# Shaping a nanobody against mycoredoxin 1

Target, mycoredoxin 1 from Corynebacterium: MSDPVTIYMTDWCPFCKKLISNLDRTETPYTLINVDEDTEAATWVESVNEGNRVVPTVRYSDGTHATNPPAGDVRGKHAELSA

Starting nanobody (VHH): EVQLVESGGGLVQPGGSLRLSCAASGGTSSGYYDGWFRQAPGKEREFVAAIDTRNGDTAYADSVKGRFTISADNSKNTAYLQMNSLKPEDTAVYYCAKVNRYGELDWGQGTLVTVSS

The predicted pose of the binder on its target:
Amino acid sequence: MSDPVTIYMTDWCPFCKKLISNLDRTETPYTLINVDEDTEAATWVESVNEGNRVVPTVRYSDGTHATNPPAGDVRGKHAELSA
Amino acid sequence: EVQLVESGGGLVQPGGSLRLSCAASGGTSSGYYDGWFRQAPGKEREFVAAIDTRNGDTAYADSVKGRFTISADNSKNTAYLQMNSLKPEDTAVYYCAKVNRYGELDWGQGTLVTVSS
Repeated sequence: MSDPVTIYMTDWCPFCKKLISNLDRTETPYTLINVDEDTEAATWVESVNEGNRVVPTVRYSDGTHATNPPAGDVRGKHAELSA
Repeated sequence: EVQLVESGGGLVQPGGSLRLSCAASGGTSSGYYDGWFRQAPGKEREFVAAIDTRNGDTAYADSVKGRFTISADNSKNTAYLQMNSLKPEDTAVYYCAKVNRYGELDWGQGTLVTVSS
């Protein structure tokens, strides 16, 4: 079963680190895509953020997304999509 | 291209407080993260604090949590760093930074903070 949560991130972004750390603490699974290394990923992030490359941006398996969401929202959405 | 000017640095005793300001000019309509970094002599520049100016979320380095507070006044294009309970290890040149719409950092020139008795 593929992970319902994909996090578009960079290695240097403190908000990305904060989100990832909090999800790790709750053992919430996710996939990471580093937008510094993936031009198509960066383009998608910009397309959902009014042309701005805002990280972290989370993409869910149901086709929705959230920009810099709290970890609790991501965990809740993951649980919903895994049910 | 944005111009960032830090101010508020100076000499302060341990336990003291300082408030740094970072004023932006030159039009940065796409800025959504403001941040502060610092660099002590002979060390690499390190992250201190960041704020998401859209929703108010903040992130801090562990070494400053509970002592430093970042804030922003979007109407003035200005970010602030309130530094309380200062310690000698906080001595550094403090740089503000803004993220542009391409995810790149624009840097200020720096302001020196010295914490010494």

The site combines a helical patch, target P14, F15 and K18, with neighbouring loops that carry target W12, N52 to V55, and N68. It offers rings for nonpolar packing, exposed backbone for hydrogen bonds, and several charged side chains. The nanobody meets it with its three binding loops, CDR1 to CDR3, and with framework residue F47.

Target residues are always marked as such; all others belong to the binder. Numbering runs sequentially along each chain rather than following an antibody scheme. Every structure and outcome here is a model's prediction, not an experimental result. Each mutant is built on, and compared with, the best design so far, called the incumbent.

## CDR3 and its partners around the target's rings

Problem. The T58 backbone hydrogen-bonds to target K18, and A59 rests on target P14 and F15. R101 lies against target N52 and shares a backbone hydrogen bond with target R53. Should I expect T58->Y, A59->N and R101->Q to boost binding?

Solution. No, expect a decline. Both positions with backbone bonds keep them, and L105 reaches target W12. N59 touches target P14 and bonds to its backbone but leaves target F15, while Q101 leaves target N52. The lost packing may be the cost, though no single replacement can be blamed.

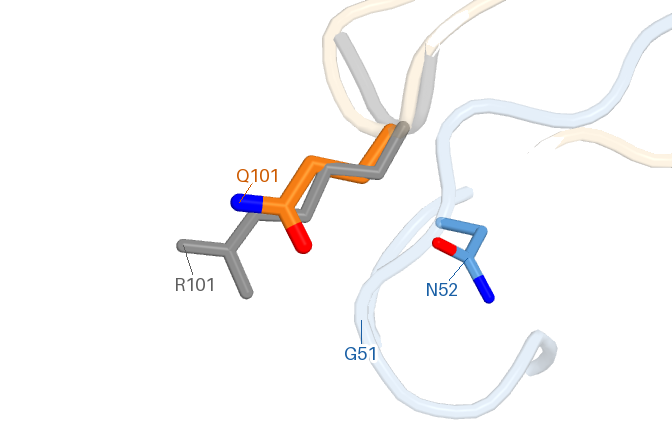
R101->Q, with the old side chain in gray, the new one in orange, and target G51 and N52 in blue. The close-ups each come from a single predicted structure, whose polar contacts are dashed; a bond that most other predictions lack is treated as absent in the text.

Problem. R101 meets target N52 and the backbone of target R53. What does R101->L alone do to the binder's affinity?

Solution. It lowers the predicted affinity. L101 only grazes target G51 and N52, and the backbone bond disappears. Leucine has the same backbone groups as arginine, so the loop probably sits differently.

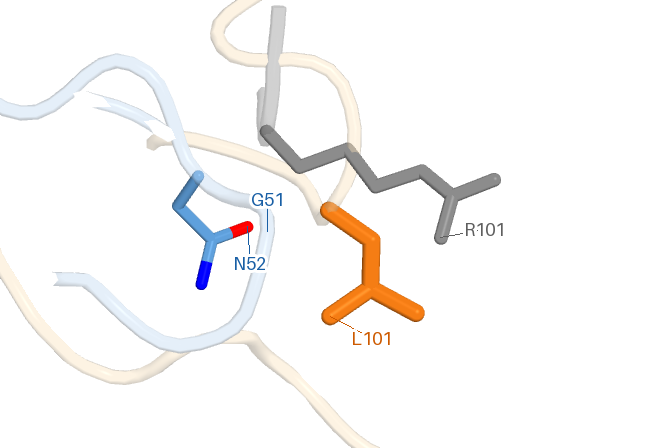
R101->L beside target G51 and N52.

Problem. Y33 touches target F15 and bonds to the backbone of target V55, R101 meets target N52 and R53, and G103 skims target W12 and R53. Would you expect Y33->F, R101->L and G103->L to destabilise the complex?

Solution. No, the complex is predicted to be stabilised, and this mutant becomes the incumbent. F33 nestles against target W12, P14 and F15, and L103 against target W12, R53 and V55. Y32 takes over the bond to target V55, Y102 reaches target E46 and R53, and L101 now keeps the contacts arginine made. Since R101->L alone hurts, the gain probably depends on nonpolar packing by one or both of its companions.

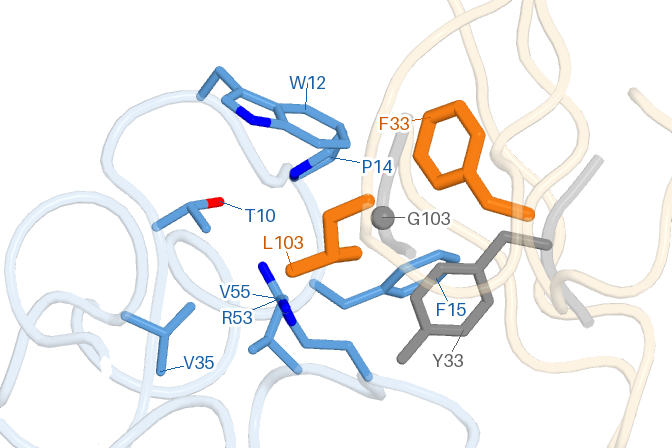
Y33->F and G103->L among target W12, P14, F15, R53 and V55.

Problem. D52 touches target F15 and hydrogen-bonds to target N68, while L103 covers target W12, R53 and V55. Would D52->L with L103->D help or hurt the interaction?

Solution. Hurt, and badly, in the prediction. The binder can no longer be placed reliably. Leucine cannot make the aspartate's hydrogen bond, and a charge at 103 would be costly to bury, so either could be responsible.

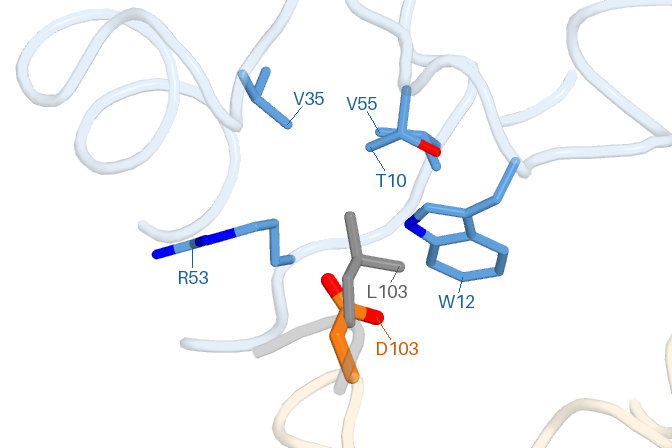
L103->D near target W12, R53 and V55.

Problem. V99, in CDR3, has no lasting contact with the target. Rate V99->S as a modification to binding.

Solution. Beneficial, by prediction, and S99 joins the incumbent. Serine makes no lasting contact either, but Y32 now meets target F15 and R54 meets target V54. The effect looks indirect: a smaller, more polar residue may let the loops settle differently.

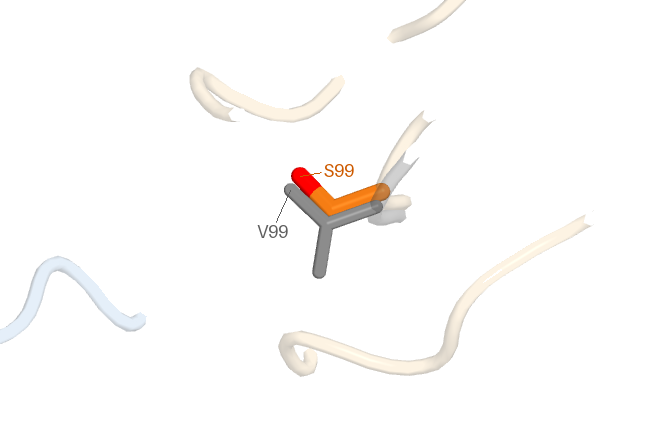
V99->S, with no target residue near enough to draw.

## CDR2 beside target F15 and N68

Problem. I51 brushes target F15, and D57 lies on that ring while forming a salt bridge with target K18. L101 meets target N52 and R53. Should I expect I51->L, D57->E and L101->Y to boost binding?

Solution. No, expect a steep decline. The contacts at these positions survive, and E57 even adds a hydrogen bond to target N68. The contacts do not explain this result.

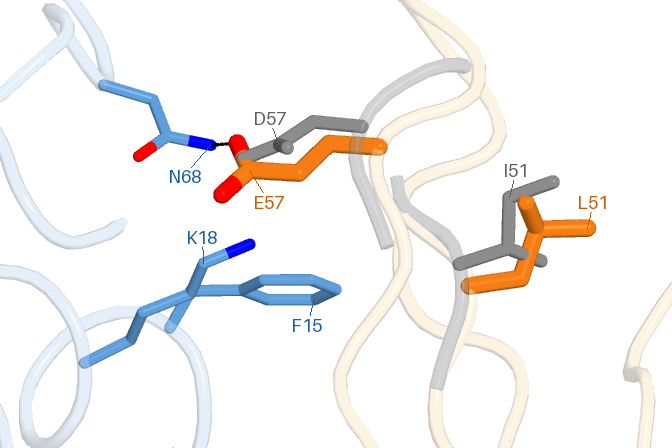
D57->E and I51->L with target F15, K18 and N68.

Problem. D52 sits against target F15 and bonds to target N68. What does D52->N do to affinity?

Solution. Modelled affinity falls. The binder's N52 still touches target F15 but loses the bond to target N68, while the S30 backbone gains one to target N52. A carboxylate accepts hydrogen bonds more strongly than an amide, so target N68 plausibly prefers an acidic partner.

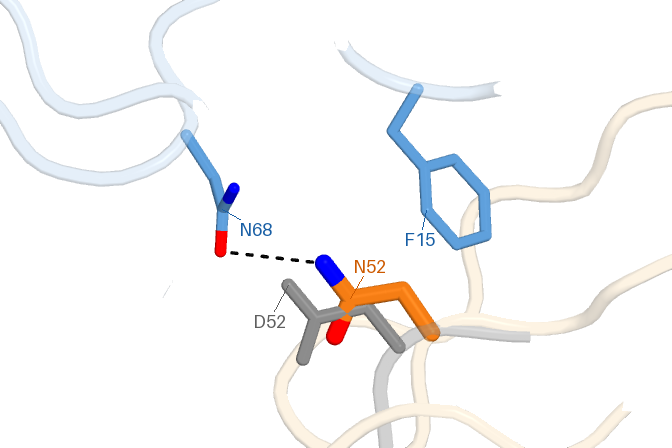
D52->N next to target F15 and N68.

Problem. N55 makes only glancing contact with target N68. Would you expect N55->D to destabilise the complex?

Solution. Yes, severe destabilisation is predicted, and no dependable arrangement of the complex emerges. With D52 and D57 already present, another acid may crowd too much negative charge into this short loop.

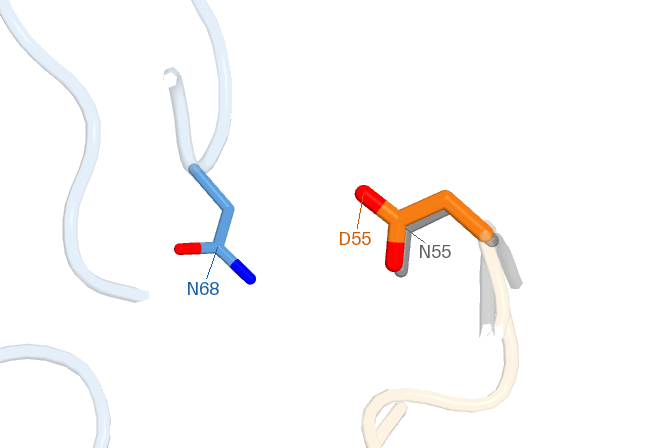
N55->D near target N68, with the mutant laid onto the incumbent's pose.

## CDR1, CDR3 and the CDR2 rim

Problem. F33 contacts target W12, P14 and F15; Y102 contacts target E46 and R53; L103 contacts target W12, R53 and V55. Would F33->Y, Y102->Q and L103->I help or hurt?

Solution. They are predicted to hurt greatly, and the binder shifts on the target. Y33 lies against target F15, V54, V55 and N68 and takes the backbone bond to target V55 from Y32. Y32 gains target N52, but it and D52 both leave target F15. Q102 turns to target W12, and I103 finds no lasting partner. Competition from the restored hydroxyl and a poorer CDR3 fit are both plausible causes.

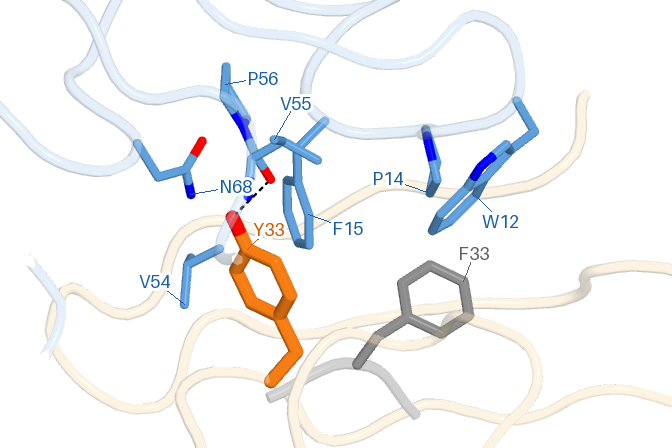
F33->Y amid target W12, P14, F15, V54, V55 and N68.

Problem. R54 leans on target V54, and N100 just reaches target N52. Rate R54->Y with N100->L as a modification to binding.

Solution. Very harmful, by prediction, leaving no trustworthy binding geometry. A rigid ring may not fit where flexible arginine does, or N100 may help shape CDR3; this pair cannot separate the two.

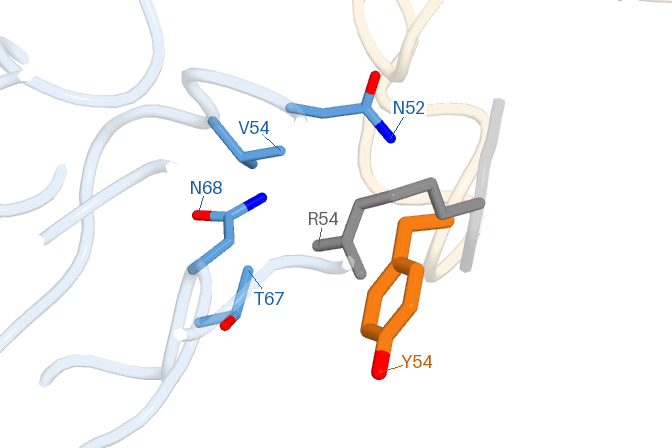
R54->Y with target N52, V54, T67 and N68.

Problem. N55 grazes target N68, and L103 fills the space by target W12, R53 and V55. Should I expect N55->T with L103->G to boost binding?

Solution. No, expect a large drop. T55 has no stable contact, and G103 only skims target W12 and R53. Elsewhere Y32 loses target F15, R54 loses target V54, and A59 loses target P14. Removing the leucine probably loosens the interface, although T55 may contribute.

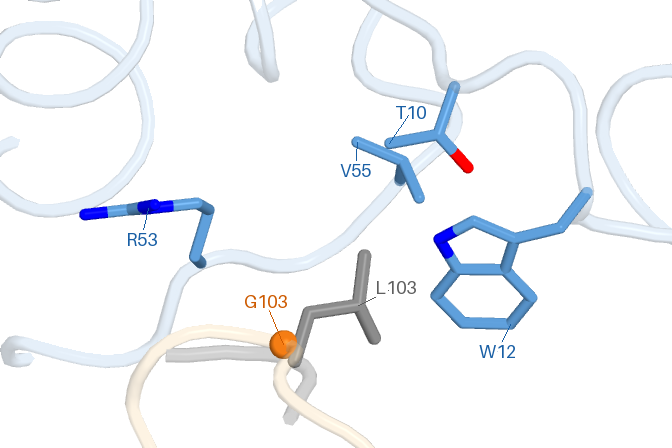
L103->G facing target T10, W12, R53 and V55.

Problem. F33 and L103 both press on target W12 and its neighbours, while L101 meets target N52 and R53. What do F33->Y, L101->R and L103->G do to affinity?

Solution. They sharply lower the computed affinity. Y33 keeps target F15 and bonds to target V55 again but gives up target W12 and P14, and G103 makes little contact. Y32 loses target F15 and V55, and R54 loses target V54. R101 adds a bond to the backbone of target G51. This is the starting sequence plus S99, so serine apparently cannot make up for the lost packing.

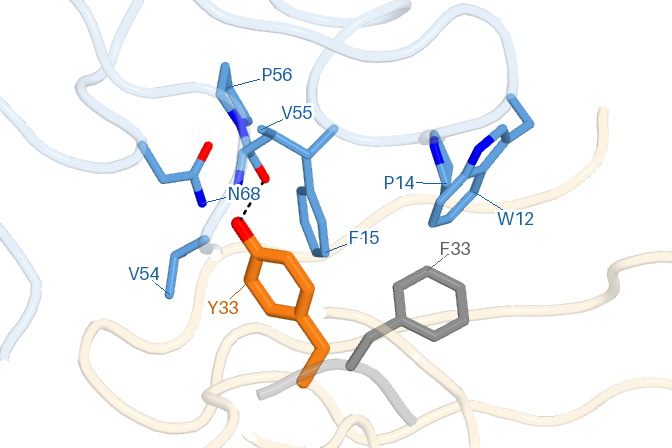
F33->Y surrounded by target W12, P14, F15 and V55.

Problem. Y102 rests on target E46 and R53, L103 on target W12, R53 and V55, and L105 on target W12. Would you expect Y102->K, L103->F and L105->E to destabilise the complex?

Solution. Yes, the modelled complex is strongly destabilised, and the binder moves. K102 touches target W12, but F103 and E105 hold nothing steadily. F33 trades target W12 for target V54, and Y32 loses target F15 and V55. Added charges and a bulkier ring probably disrupt the nonpolar cover around target W12.

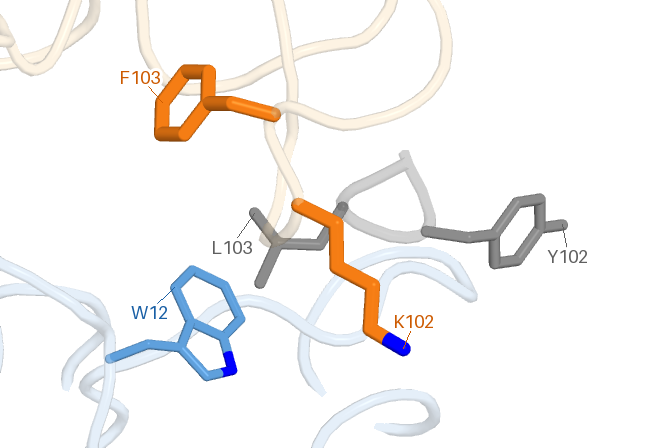
L103->F and Y102->K by target W12, with the incumbent laid onto the new pose.

Problem. E104 has no persistent contact with the target. Would E104->S help or hurt the interaction?

Solution. It is expected to hurt severely, and the binder's position becomes uncertain. Direct contacts offer no explanation. E104 may support the conformation of CDR3 or the binder's charge balance.

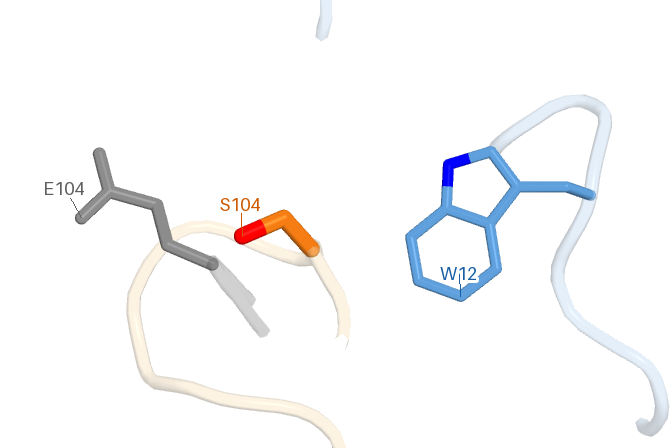
E104->S near target W12.

Problem. Y32 lies against target F15 and V54 and hydrogen-bonds to the backbone of target V55. N55 brushes target N68. Rate Y32->F with N55->Y as a modification to binding.

Solution. Very harmful, according to the model, which finds no reliable placement. Phenylalanine lacks the hydroxyl for that hydrogen bond, and tyrosine at 55 may be too bulky. Either could account for the loss.

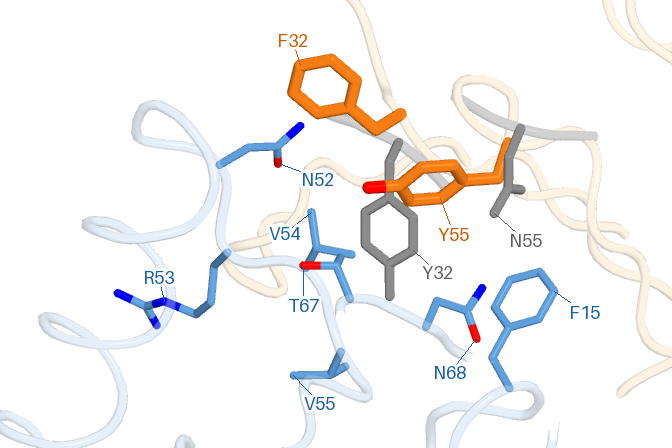
Y32->F and N55->Y with target F15, V54, V55 and N68, the mutant laid onto the incumbent's pose.

Problem. F33 fits among target W12, P14 and F15. Should I expect F33->W to boost binding?

Solution. No, expect a major decline, with no well-defined complex. This lone replacement suggests that the space takes a phenyl ring but is too tight for the larger indole.

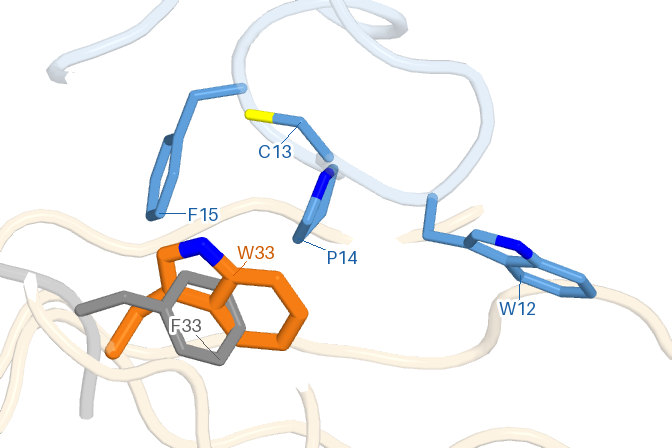
F33->W against target W12, C13, P14 and F15.

## The polar residues facing target N68

Problem. D52 touches target F15 and bonds to target N68, which N55 only brushes. What do D52->N and N55->D together do to affinity?

Solution. They raise the predicted affinity, and the mutant becomes the incumbent, although each replacement hurts alone. The binder's N52 stays on target F15, while D55 and D57 now hydrogen-bond to target N68. The pair moves a negative charge without changing the loop's total. That probably gives target N68 acidic partners while avoiding repulsion between positions 52 and 55.

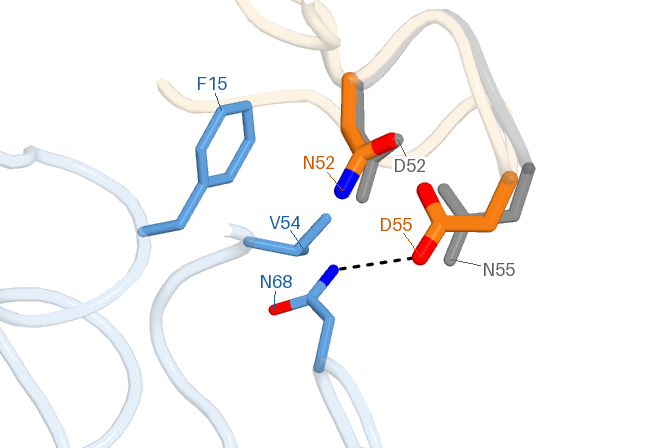
D52->N and N55->D with target F15, V54 and N68.

## The whole interface

This incumbent is the best design overall and is predicted to bind far better than the start. It carries Y33->F, D52->N, N55->D, V99->S, R101->L and G103->L.

Final sequence: EVQLVESGGGLVQPGGSLRLSCAASGGTSSGYFDGWFRQAPGKEREFVAAINTRDGDTAYADSVKGRFTISADNSKNTAYLQMNSLKPEDTAVYYCAKSNLYLELDWGQGTLVTVSS

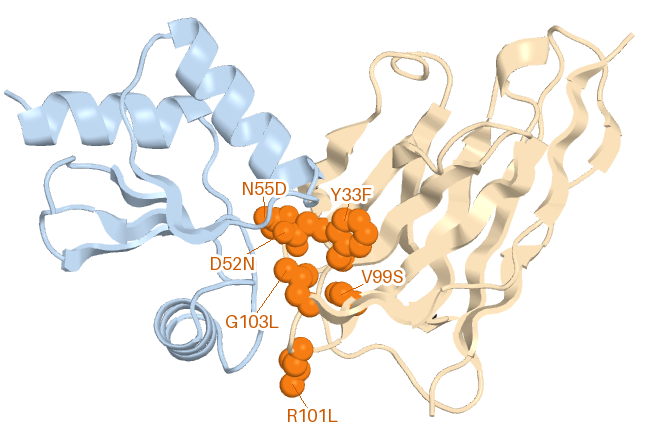
The final complex, with the target in pale blue, the binder in pale orange, and side chains that differ from the start as orange spheres.

The predictions favor a closely fitted nonpolar cover over target W12, P14 and F15. Phenylalanine at 33 and leucine at 103 are central, supported by F47, A50, A59 and L105. Tryptophan at 33 is disfavored, as is every mutant that replaces L103, though each of those carries other changes too.

Along the target loop from N52 to V55, they favor tyrosine at 32 to bond with target V55, and tyrosine at 102 against target E46 and R53. Position 101 supplies a backbone bond to target R53, which leucine keeps in the company of F33 and L103 but loses in the starting design.

In CDR2 they favor N52 paired with D55, with D57 bridging target K18 and N68, and R54 touching target V54 and forming a salt bridge with target E50. Avoid aspartate at both 52 and 55, or asparagine at both. Away from direct contact, they favor serine over valine at 99 and glutamate over serine at 104, so a residue that touches nothing on the target should not be assumed free to change.